A binder for this site has to cover a mixed surface: nonpolar side chains spread across a β-sheet and a neighboring helix, bordered by charged and polar groups that otherwise interact with water. The target is an archaeal Roadblock/LAMTOR2 domain-containing protein, and the binder is a helical minibinder of 94 residues.

Target sequence: MISQKQFEETLKSLESHPGVRGVIITSNDGLPISSTQNLSMEMRENVSALVASLVGRAKAVVTELNEGELNFFTLDTSNGEILVAPENDYVLIVLREKS

Starting binder sequence: NNNLKPGETESEASRRLILLRIKGFRLVLKLARKEKASKQQIIVMLTVVAQVVALGLGVTEKDLEKAYKALKENLGEDLANKTMDVIREVVAAN

Backbone model:
Amino acid sequence: MISQKQFEETLKSLESHPGVRGVIITSNDGLPISSTQNLSMEMRENVSALVASLVGRAKAVVTELNEGELNFFTLDTSNGEILVAPENDYVLIVLREKS
Amino acid sequence: NNNLKPGETESEASRRLILLRIKGFRLVLKLARKEKASKQQIIVMLTVVAQVVALGLGVTEKDLEKAYKALKENLGEDLANKTMDVIREVVAAN
Repeated sequence: MISQKQFEETLKSLESHPGVRGVIITSNDGLPISSTQNLSMEMRENVSALVASLVGRAKAVVTELNEGELNFFTLDTSNGEILVAPENDYVLIVLREKS
Repeated sequence: NNNLKPGETESEASRRLILLRIKGFRLVLKLARKEKASKQQIIVMLTVVAQVVALGLGVTEKDLEKAYKALKENLGEDLANKTMDVIREVVAAN
């Protein structure tokens, strides 16, 4: 029987990939929010709100440019790379260190 | 481990596998919406697809059979078959 605990262990194993610093899943509609970064509940809520806003703006750009559907995008930062993959009411966020 | 493609660095291979995990995530959620899967069914689908992707370039027929049995036991035959279509698509994209 697959459980929520096994799901969370699978997300945690994602950090075994070279260069992964953390994984965050956010949701408005009932898939449990999970994070390998050990973020507080307040920080997870703040990140979810910020990411939701950013995704909405990114989708608007894609629509305005008539580019189809947004699949994912990345933020290239001084600490590495943030991969953001929205689907339905969920967003998968992967933090990578600089390659 | 045979996860490197010709000319690929370890960093590039790691990023490729992360992108495959993302592809699996998105395809599962698209299927789940279409099939109106429950939250528990979505968790099962995401977990099994991620486990197969974690195997990298060496996915065998026995690995796929094991994935199917886990899916069928938790989802029933119809949704399990559709989830196996997602798995095959992700494996083929690798």

All structures here are computed rather than measured, as is every verdict on whether an edit strengthens, weakens or maintains binding. Each design makes one edit to the baseline, the best binder so far, which at first is the starting sequence.

Q: Ile22, in the binder's first helix, rests against Leu83 and Ala85 of the target's sheet. What does I22V do?

A: It brings a large predicted loss, so Ile22 stays. Valine touches the same residues, while binder Ile43 loses contact with target Leu31. Being one carbon smaller, valine probably fills the space over the sheet less completely.

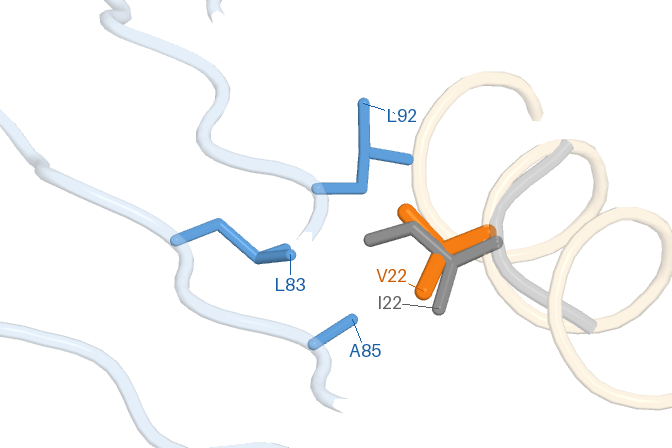
I22V, with the old side chain in gray, the new one in orange, and target Leu83, Ala85 and Leu92 in blue. Here and below, any dashes link polar atoms that lie close in one sampled model; only those that persist from model to model count as bonds in the text.

Q: Ala50, in the binder's second helix, only grazes target Thr10. How does A50F fare?

A: This design ranks better and becomes the baseline. The ring lies against Phe7 and Leu11 of the target's helix, and binder Lys39 gains a hydrogen bond to the backbone of target Asp29. Phenylalanine likely buries nonpolar surface that alanine's methyl group cannot reach.

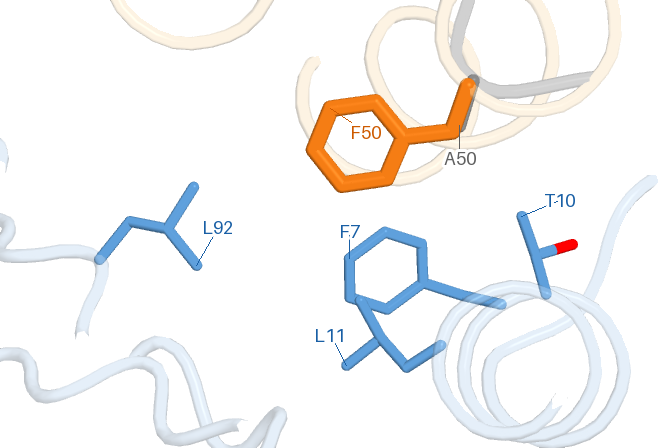
A50F with target Phe7, Thr10, Leu11 and Leu92.

Q: Leu17, in the binder's first helix, leans on His17 in a target loop. What follows from L17S?

A: The ranking is about the same, and the baseline keeps leucine. Serine hardly reaches the histidine, which suggests that the original contact contributes little.

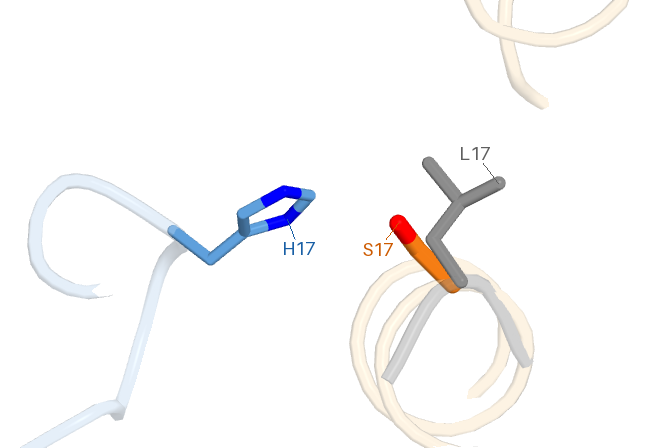
L17S beside target His17.

Q: Thr47, in the binder's second helix, sits against target Ile2 and Phe7. What happens when T47V swaps its hydroxyl for a methyl group?

A: The edit is predicted to destabilize the complex and is dropped. Valine keeps both neighbors, though binder Ile43 parts from target Leu31. The hydroxyl may suit a partly exposed position, but the local contacts do not explain the difference.

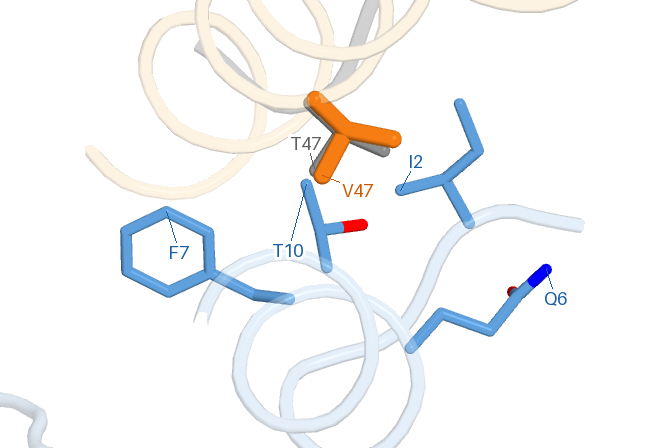
T47V with target Ile2, Gln6, Phe7 and Thr10.

Q: Binder Phe50 contacts Phe7 and Leu11 on the target's helix. How does F50M compare?

A: It ranks worse, so Phe50 remains. Methionine only brushes target Thr10 and Leu11, and contacts elsewhere shift in both directions. Taken with the alanine result, this suggests that a broad, rigid ring covers the patch better than a small or flexible nonpolar group.

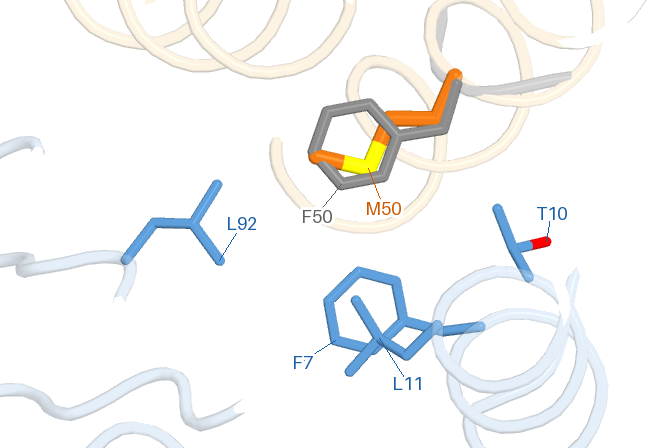
F50M with target Phe7, Thr10, Leu11 and Leu92.

Q: Binder Ile22 meets the target's sheet at Leu83 and Ala85. What comes of I22M?

A: The result is a predicted gain, and Met22 joins Phe50 in the baseline. Methionine retains those partners and adds target Phe72, Val84, Leu92 and Val94. Its longer, unbranched chain seems to extend into space that isoleucine and the shorter valine leave empty.

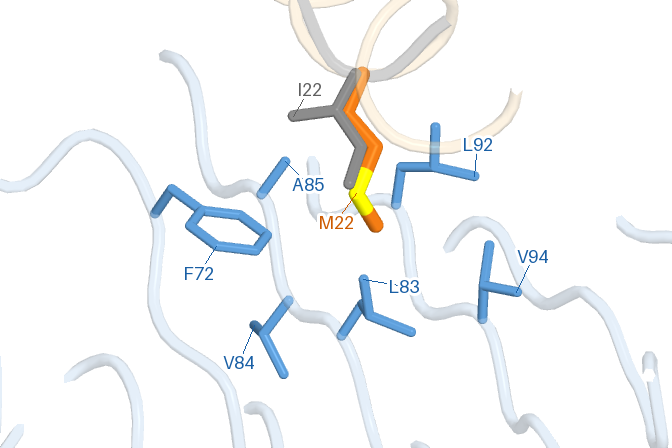
I22M among target Phe72, Leu83, Val84, Ala85, Leu92 and Val94.

Q: With Met22 in the binder, its Thr47 still touches target Ile2 and Phe7. What does T47V do in this setting?

A: Again there is a predicted loss, and threonine stays. Valine has the same partners, but binder Ile43 loses target Gln4, and binder Asn74 loses its hydrogen bond to the backbone of target Ile2. Since threonine and valine are similar in shape, the repeated result points to a role for the hydroxyl, though no specific partner for it is evident.

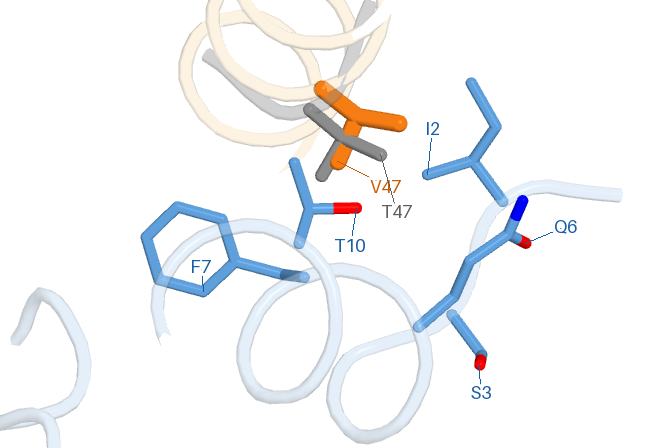
T47V with target Ile2, Ser3, Gln6, Phe7 and Thr10.

Q: Val48, in the binder's second helix, makes only glancing contact with target Ile2. Where does V48I rank?

A: It ranks about level with the baseline and is not carried forward. The longer side chain does settle against target Ile2, so a fuller contact need not bring a predicted gain. That residue lies in a terminal loop, where extra coverage may be worth little.

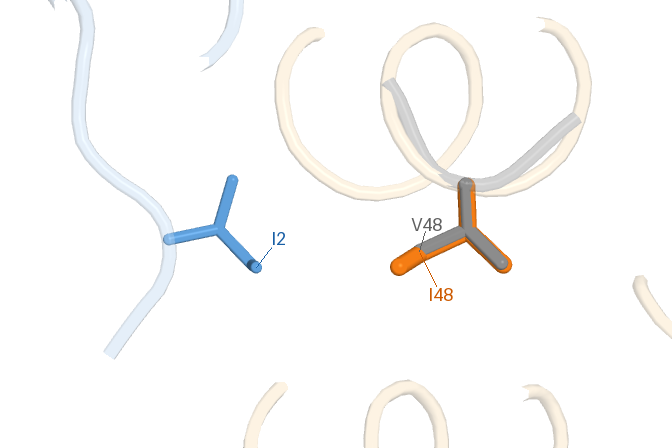
V48I beside target Ile2.

Q: Arg88, in the binder's fourth helix, has no lasting contact with the target. What is the effect of R88K?

A: Predicted binding is essentially unchanged, and the baseline stands. Lysine also stays clear of the target and preserves the positive charge, which probably explains the tolerance.

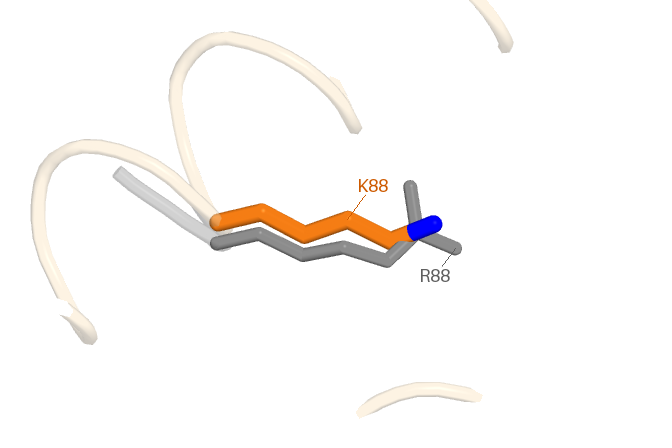
R88K, with no target residue near enough to be drawn.

Q: Binder Met22 nestles among target Phe72, Leu83, Val84, Ala85, Leu92 and Val94. How does the complex respond to M22G?

A: The design ranks far worse, and Met22 is retained. Glycine has only faint contact with target Ala85 and Leu92. Removing the side chain probably leaves a cavity over the sheet, and glycine's flexible backbone may also weaken the binder's helix.

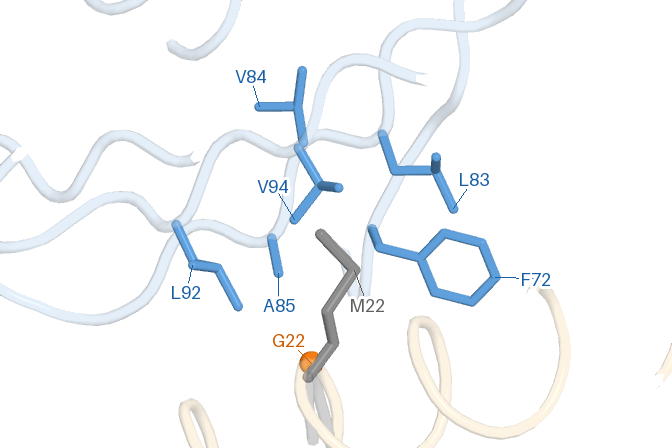
M22G among target Phe72, Leu83, Val84, Ala85, Leu92 and Val94.

Q: Arg33, in the binder's first helix, lies against Asn88 in a target loop and hydrogen bonds to it. What does R33N do?

A: There is no clear predicted gain or loss, so arginine stays. Asparagine still touches target Asn88 but lacks the hydrogen bond. Water may readily replace such a bond at the edge of an interface.

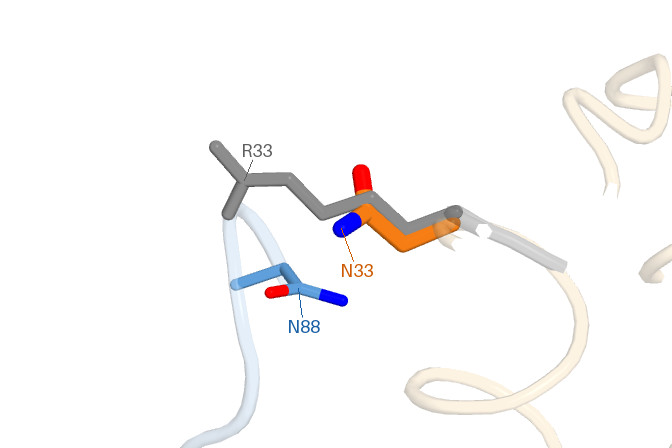
R33N beside target Asn88.

Q: Arg26, in the binder's first helix, forms a salt bridge with target Glu87, hydrogen bonds to the side chain and backbone of target Asn71, and touches target Ala85. How does R26Q fare?

A: It ranks about the same, leaving the baseline as it is. Glutamine hydrogen bonds to the target backbone at Asn71 and Pro86 and still touches Ala85 and Glu87. The salt bridge disappears, as does one between binder Lys30 and target Glu69. The new backbone bond may compensate, or these charge pairs may add little.

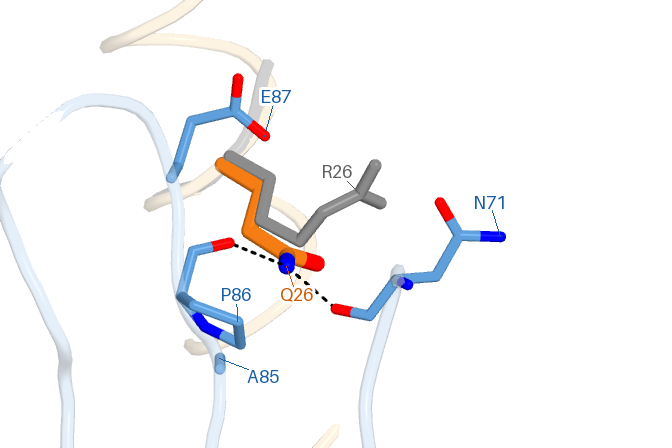
R26Q with target Asn71, Ala85, Pro86 and Glu87.

Q: Leu19, in the binder's first helix, contacts target Phe72 and Leu83. What follows from L19Y?

A: Tyrosine is predicted to destabilize the complex, so leucine is kept. The ring touches target Phe72 but no longer Leu83, and binder Ile43 loses target Gln4. A larger, flat side chain with a polar tip probably fits this spot less closely.

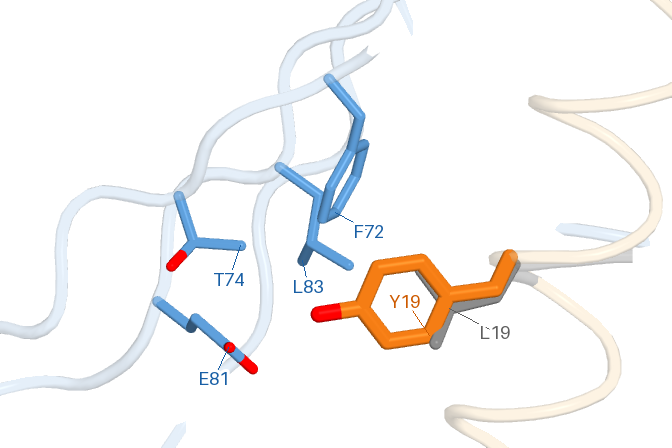
L19Y with target Phe72, Thr74, Glu81 and Leu83.

Q: Glu73, in the binder's third helix, does not consistently touch the target. What happens with E73L?

A: The ranking hardly moves, and the edit is not adopted. Leucine finds no target partner either, although binder Asn74 now rests against target Ile2. A nonpolar group presumably offers little when it has no target surface to bury.

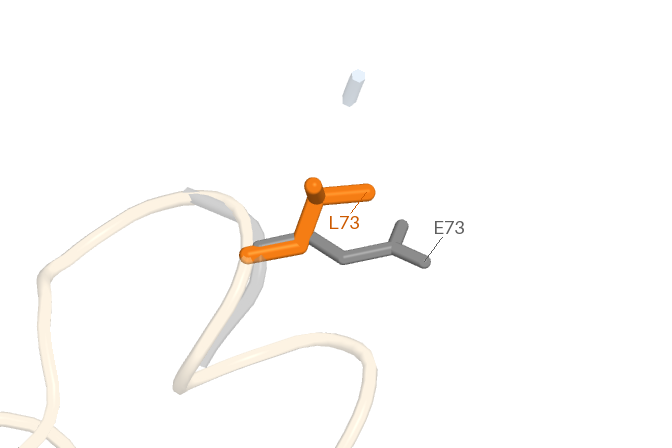
E73L, with no target residue close enough to appear.

Q: Arg21, in the binder's first helix, lies against Leu14 of the target's helix. How does R21Y compare?

A: The edit is predicted to stabilize the complex and enters the baseline. Tyrosine contacts the same leucine, and binder Asn74 gains contact with target Ile2, a shift also seen in designs that rank level. The ring may cover the leucine better than a flexible, charged chain, but the contacts alone do not establish why.

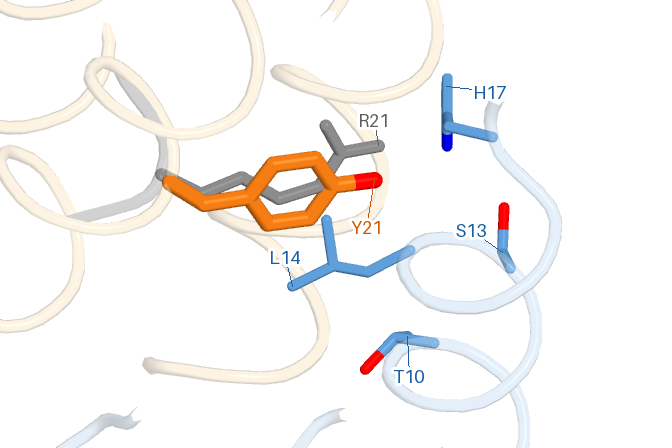
R21Y with target Thr10, Ser13, Leu14 and His17.

Q: Asn74, in the binder's third helix, touches target Ile2 and hydrogen bonds to its backbone. What does N74E do?

A: Predicted stability stays about the same, and asparagine remains. Glutamate preserves both interactions and also reaches target Met1. Either side chain appears able to serve this end of the target chain.

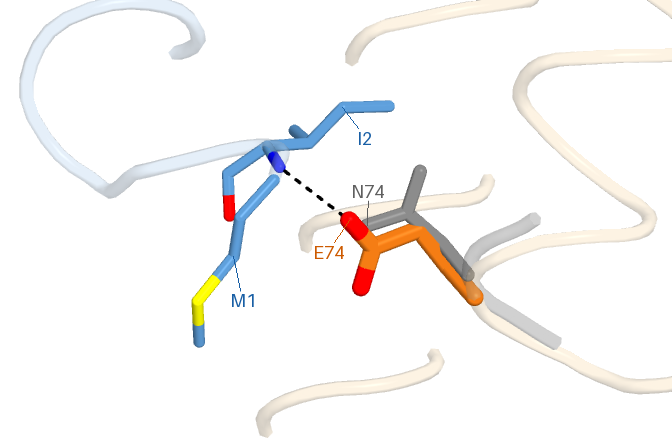
N74E with target Met1 and Ile2.

The best design overall carries A50F, I22M and R21Y, and it ranks far better than the starting binder.

Final binder sequence: NNNLKPGETESEASRRLILLYMKGFRLVLKLARKEKASKQQIIVMLTVVFQVVALGLGVTEKDLEKAYKALKENLGEDLANKTMDVIREVVAAN

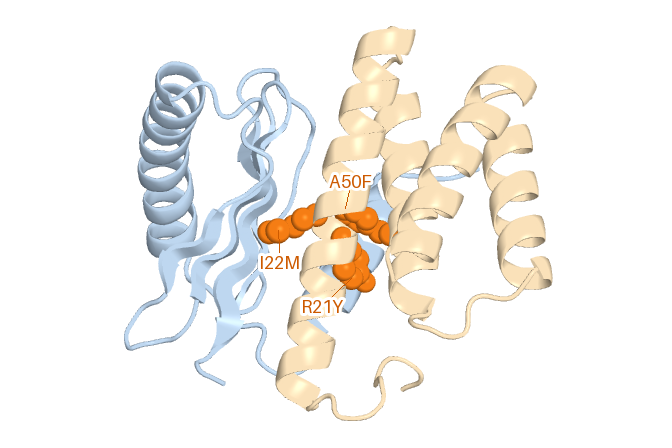
The whole final complex, with the target in pale blue, the binder in pale orange, and side chains that differ from the start as orange spheres.

For this target, the predictions favor nonpolar side chains matched in shape to the sheet and the adjoining helix. Binder position 22 does best with the long, flexible methionine, which in the confidently modelled final interface covers target Leu83, Val84, Ala85, Leu92 and Val94. The target's helix favors aromatic rings, with binder Phe50 against target Phe7, Thr10 and Leu11, and binder Tyr21 against target Leu14. Leucine is preferred to tyrosine at binder position 19, and threonine to valine at position 47.

The predictions argue most strongly against shortening the side chain at binder position 22, and they also disfavor giving up the ring at position 50. The binder's polar positions 26, 33 and 74 accept the polar alternatives tried, while edits at its lightly engaged positions 17 and 48, or away from the target at 73 and 88, make little difference. The favored binder fills the space over the sheet and lays rings against the helix, without adding bulk or nonpolar character indiscriminately.